Mutating a nanobody against an EVE domain-containing protein

The binder covers a patch of an EVE domain-containing protein from a Dehalococcoidia bacterium, made up of a short stretch of helix, neighbouring strands and a proline-containing loop. Every structure and binding outcome here is an in silico prediction, based on a model's assessment of the interface, with nothing measured.

Target: MPRNYWMMITNLENFRVTRDLGFTVQGLNAHLQRKAQRIEPGDRILYYIGGKRYFAATATATSRYAEDPAPVWKKEGNNSPWAFKVNIQSQYILDENEFIDACQLAPRLEYVRKWAPEDWYIAFAQSKLHLLPKKDFMLIEEEIRKIRANGNGTKRRPKSHGAHRRRTGQPSG

Starting nanobody: EVQLVESGGGVVQPGGSLRLSCVASRISVKDFATAWYRQTPGNQRDWLATILLSGSTKYADSVKGRFTVSRDNAKNTVYLQMNSLRPEDTALYYCRDAARQYWGQGTLVTVSS

Numbering is sequential along each chain, without an antibody scheme, and all mutations are in the binder. At the start, CDR2 residues L52, L53 and S54 gather around target D20 and L21 on the helix, and CDR1 A33 also touches that leucine. Framework W47 lies against target loop residues A70 and P71, framework Y37 hydrogen-bonds to target D68, and CDR3 A99 rests on target T24. Each mutant is built on and compared with the best design so far, the incumbent, initially the starting nanobody.

L52F/A99P/R100A comes out far behind in the prediction. It enlarges the CDR2 side chain on target D20 and L21, stiffens CDR3 at target T24 and removes an arginine with no steady partner. The model cannot place the mutant reliably, so there are no new contacts to explain the result.

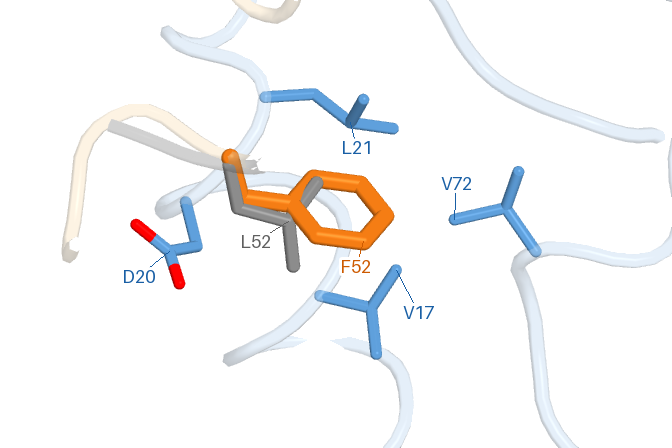
L52F overlaid on the incumbent's pose near target V17, D20, L21 and V72, with the old side chain gray, the new one orange and the target blue. The close-ups each come from a single predicted structure, whose polar contacts are dashed; the discussion ignores those that don't recur across predictions.

With A33W/L53K/S54N, the modelled interaction gets much weaker, and no dependable pose emerges. Tryptophan may crowd target L21, where a methyl group sat before. The other mutations replace CDR2 residues that hydrogen-bond to target D20, so any of them could be responsible.

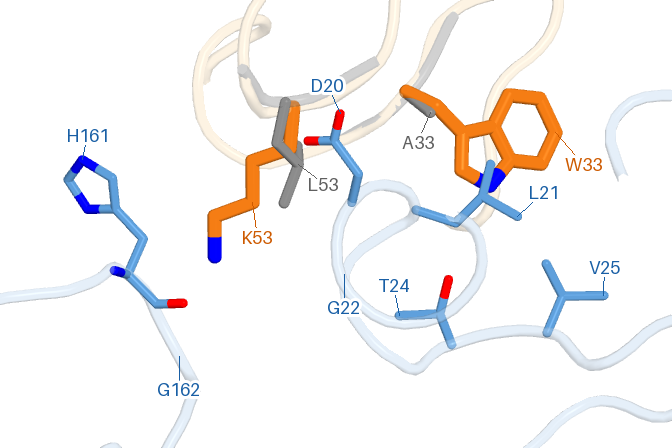
L53K and A33W overlaid on the incumbent's pose near target D20, L21, G22 and T24.

L53I/S56N/K58Y ranks worse. I53 keeps the backbone-to-backbone hydrogen bond with target D20 but loses leucine's further bond to it and the packing against target L21 and G22. Branching nearer the backbone may fit poorly here. N56 only grazes target D20, as serine did. Y58 rests on target V72 and removes a positive charge near target K74, apparently without making up the loss.

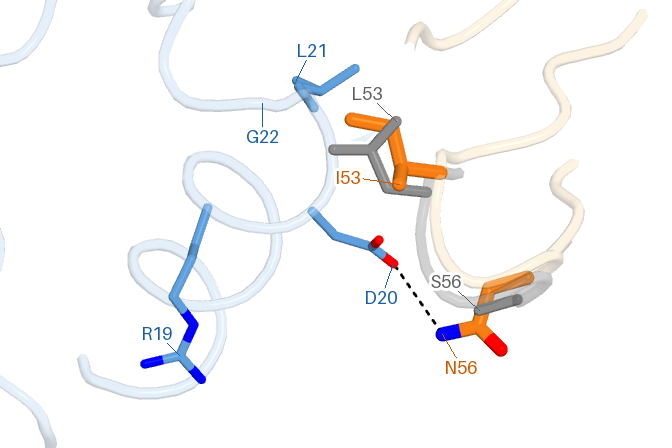
L53I and S56N beside target R19, D20, L21 and G22.

A33V/L52V/L53V/R96E falls far behind in the prediction, with no reliable placement. Shortening both leucines probably sacrifices packing on the target helix, while glutamate in CDR3 puts a negative charge near target D68.

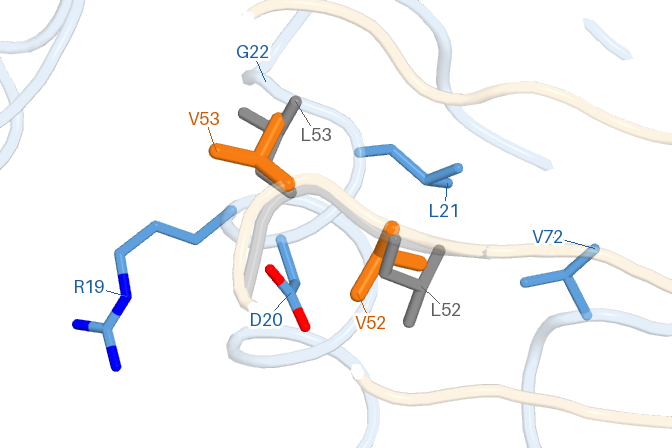
L52V and L53V overlaid on the incumbent's pose near target D20, L21, G22 and V72.

The predicted ranking is worse for K30S/L52F/A99P/Q101R. F52 keeps leucine's contacts and also reaches target V72, and P99 stays on target T24 while adding a backbone hydrogen bond to target N87. R101 hydrogen-bonds to target S63 and touches target A66, whereas position 30 remains unengaged. These apparent gains do not account for the decline.

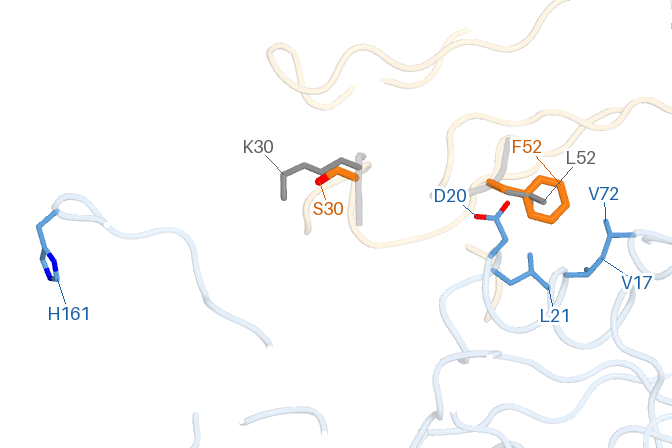
L52F and K30S with target V17, D20, L21, V72 and H161.

L52A/L53F/K58I/R96M ranks far worse and yields no trustworthy pose. Alanine removes most of the side chain covering target D20 and L21, and the ring next door may not fit leucine's place. The positive charges at 58 and 96 also go, leaving the cause unresolved.

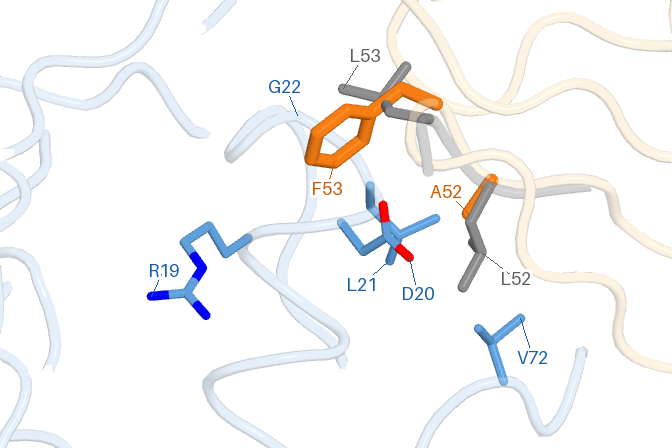
L53F and L52A overlaid on the incumbent's pose near target D20, L21, G22 and V72.

For L52F/L53V/S54N/A99T, the modelled interaction is much weaker, and the binder's position is uncertain. Valine shortens the side chain against target L21 and G22, and asparagine may be too long to reproduce serine's hydrogen bonding with target D20. Threonine also adds bulk at target T24.

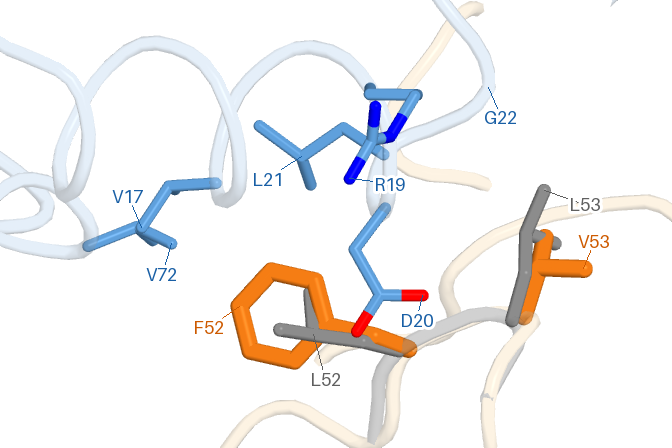
L53V and L52F overlaid on the incumbent's pose near target V17, D20, L21 and V72.

D31R/L52I/S54T ends up far behind in the prediction, without a settled pose. D31 had no steady partner. The CDR2 mutations preserve hydrophobicity at 52 and a hydroxyl at 54, but both introduce branching near the backbone, which suggests that shape matters around target D20.

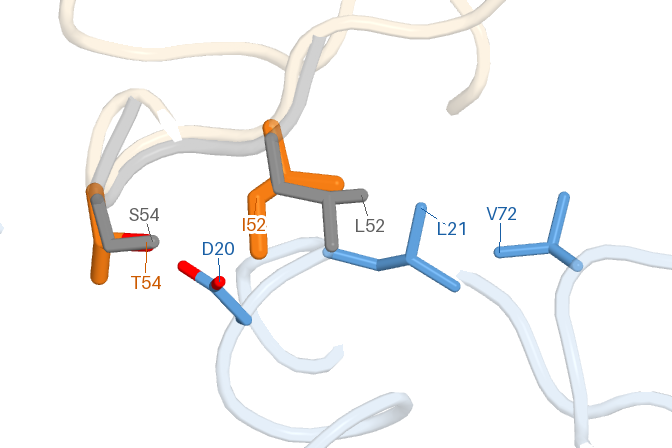
L52I and S54T overlaid on the incumbent's pose near target D20, L21 and V72.

L53H/A98G/A99L ranks much worse, and the model finds no convincing arrangement. A polar ring replaces the leucine against target L21 and G22. In CDR3, glycine removes a methyl that brushed target L21, and leucine may be too large beside target T24.

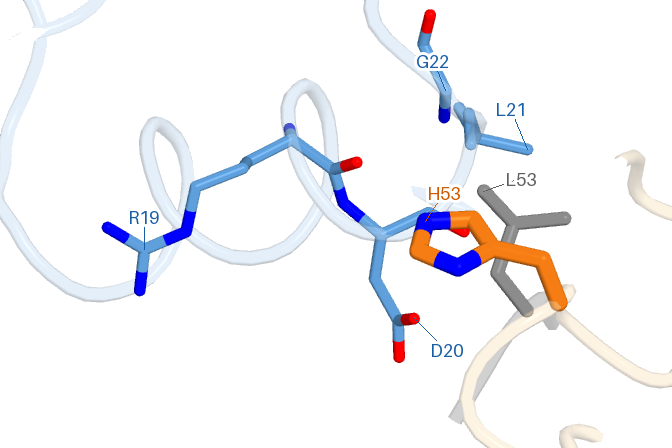
L53H overlaid on the incumbent's pose near target R19, D20, L21 and G22.

D31T/T50W/L52V greatly weakens the modelled interaction, leaving the pose uncertain. T50 only skimmed target V72, but that need not mean there is room for tryptophan. Valine at 52 also offers less surface to the target helix.

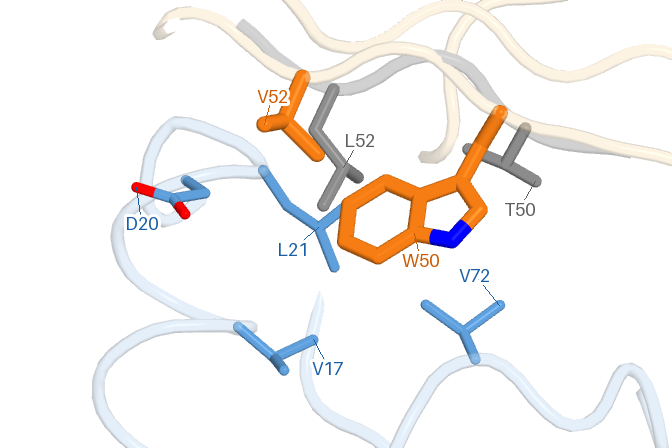
T50W and L52V with target V17, D20, L21 and V72.

The prediction puts D31V/L53H/A99Q far behind, with no reliable pose. Histidine again replaces the leucine on the target helix, and a long polar side chain replaces the methyl on target T24. The recurrence casts suspicion on L53H without isolating it.

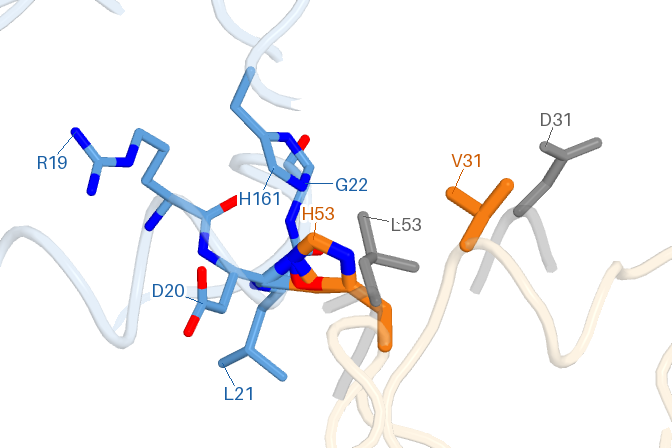
L53H and D31V with target D20, L21, G22 and H161.

D31P/L53W/R96W ranks far worse and cannot be placed with confidence. Large rings now occupy positions beside target G22 and D68, and proline constrains CDR1. Crowding is a plausible cause.

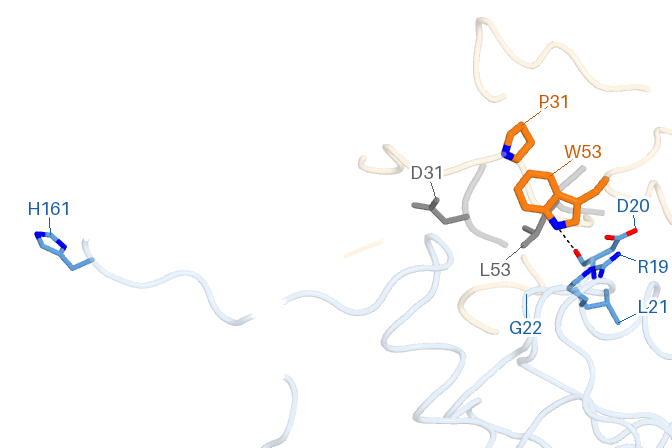
L53W and D31P with target D20, L21, G22 and H161.

L52F/S56R/Q101R comes out ahead in the prediction and becomes the incumbent. F52 extends its packing to target V72, and R56 forms a salt bridge with target D20, which serine hardly reached. R101 merely brushes target N87. The pose shifts, and binder K58 leaves the like charge of target K74 to hydrogen-bond with the backbone of target P71 and V72. Since the other two mutations appeared in a mutant that ranked worse, S56R is a likely contributor, though it is not isolated.

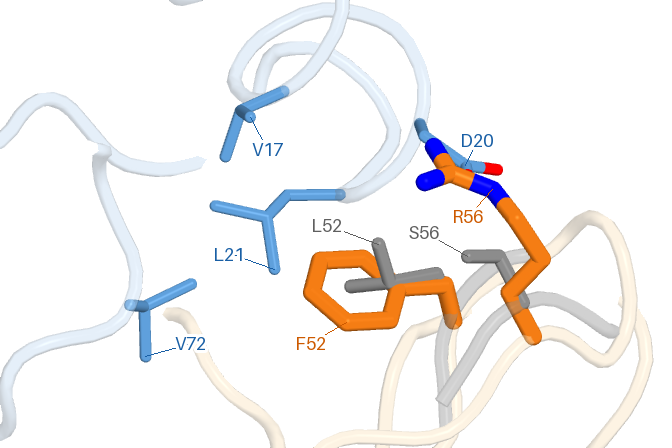
L52F and S56R beside target V17, D20, L21 and V72.

With F32I/T34M/A99P/R100A, the modelled interaction gets stronger, and these mutations are carried forward too. CDR1 positions 32 and 34 have no steady target contact before or after. P99 keeps the packing on target T24 and the backbone bond to target N87 that A99 makes in the preceding design, perhaps with a stiffer loop. R100A removes a salt bridge to target D68, but the pose shifts and binder R96 takes over that pairing. The incumbent now contains all of the first mutant's mutations, so their effect seems to depend on context.

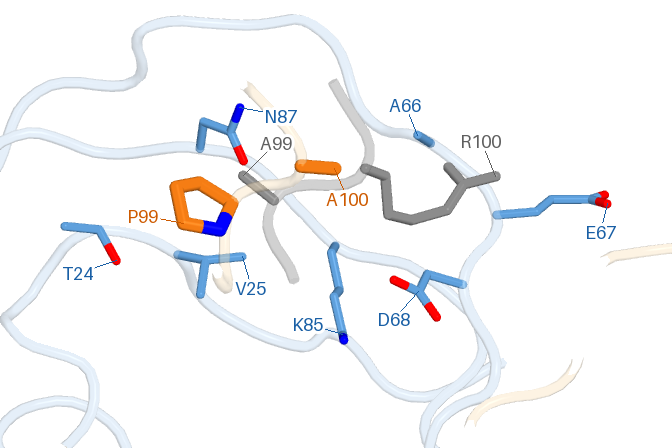
A99P and R100A with target T24, V25, D68 and N87.

D31W/S54G/K58L/R96L ranks far worse. G54 loses the hydrogen bonds to target D20, L58 those to the target loop backbone, and L96 the salt bridge to target D68. None of these side chains can replace the polar group removed. W31 only grazes target I122. As the pose moves, binder Y37, L53 and P99 also lose hydrogen bonds.

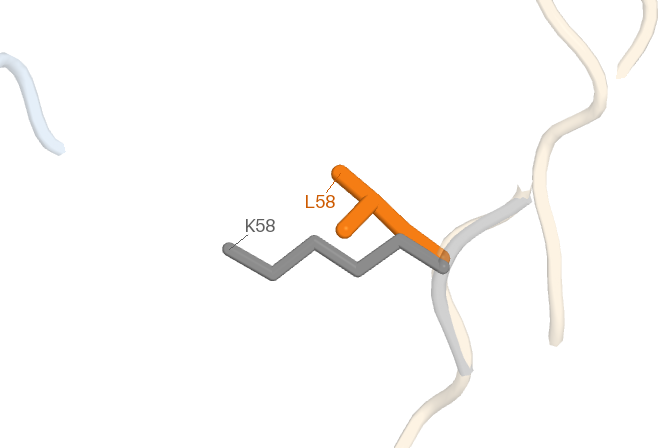
K58L, with the old binder laid onto the new pose and no target residue near enough to draw.

A33L/F52H/R56D/P99L lands far behind in the prediction, with no dependable pose. Aspartate at 56 would be expected to repel target D20, and histidine is a more polar cover for target V17, L21 and V72. The leucines may crowd target L21 and T24.

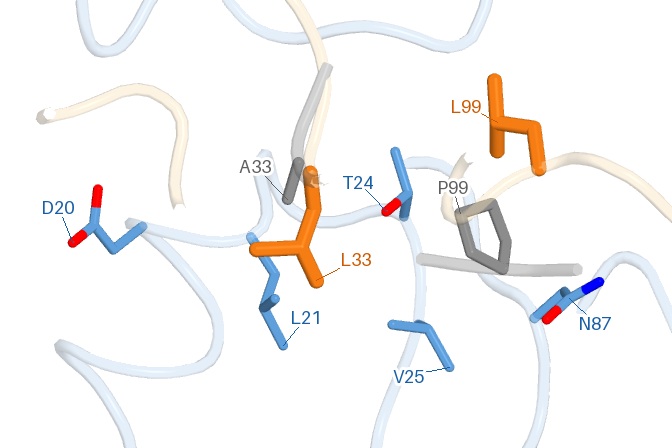
P99L and A33L overlaid on the incumbent's pose near target L21, T24, V25 and N87.

The modelled interaction gets much weaker with S28A/I32R/M34T/R56S. S56 hydrogen-bonds to target D20 but cannot supply a salt bridge. R32 now rests on target T24, while binder P99 moves off it onto target V25 and K85, and binder L53 loses a backbone bond to target D20. Positions 28 and 34 stay unengaged. Both the lost charge and the shifted pose may contribute.

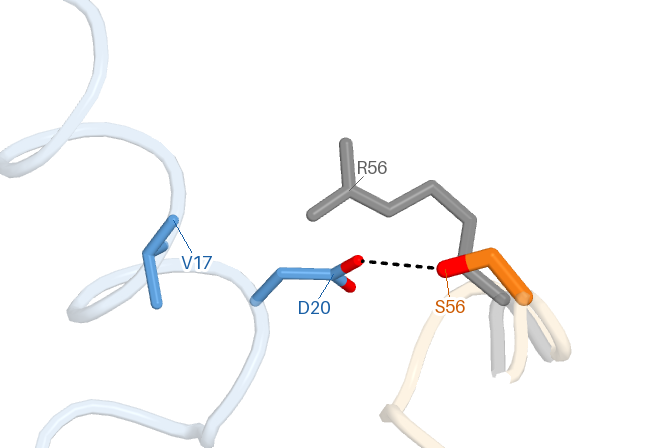
R56S beside target V17 and D20.

F52N/K58M/R96Q ranks far worse, and its placement is unreliable. Asparagine gives up the ring spanning the target helix and V72, methionine cannot donate lysine's hydrogen bonds to the target loop, and glutamine lacks the charge to pair with target D68.

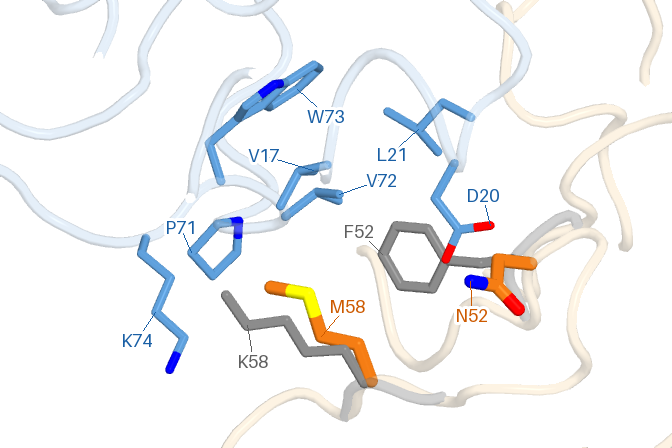
F52N and K58M overlaid on the incumbent's pose near target V17, L21, P71 and V72.

The best design carries F32I/T34M/L52F/S56R/A99P/R100A/Q101R. It ranks far better than the start, and its predicted interface is confident.

Final nanobody: EVQLVESGGGVVQPGGSLRLSCVASRISVKDIAMAWYRQTPGNQRDWLATIFLSGRTKYADSVKGRFTVSRDNAKNTVYLQMNSLRPEDTALYYCRDAPARYWGQGTLVTVSS

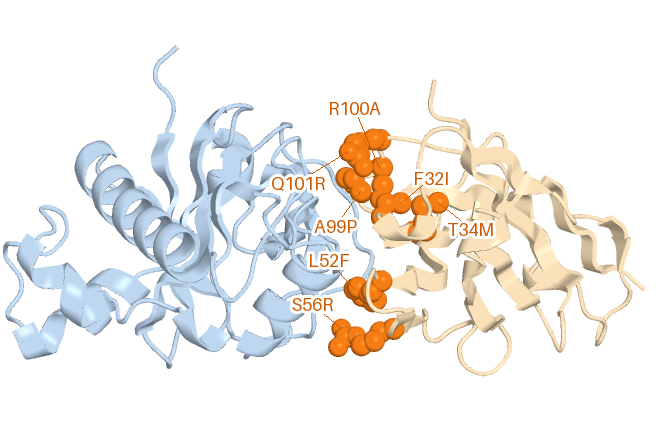
The whole final complex, with the target pale blue, the binder pale orange and the side chains that differ from the start as orange spheres.

The predictions favor a binder that surrounds target D20, using the backbone of L53, a small hydroxyl side chain at 54 and arginine at 56. They favor phenylalanine at 52 to span target V17, L21 and V72, leucine at 53 against target L21 and G22, and a small alanine at 33. Along the target loop, the preferred arrangement has W47 on the hydrophobic residues, K58 donating hydrogen bonds to the backbone, and Y37 and R96 engaging target D68. A compact proline or alanine at 99 suits target T24 and N87.

Because the mutations come in groups, these individual preferences are inferences. The predictions argue against replacing L53 or S54, adding bulk at 33 or 50, using small or polar residues at 52 or long side chains at 99, removing the positive charges at 56, 58 and 96, and placing acidic side chains opposite target D20 or D68.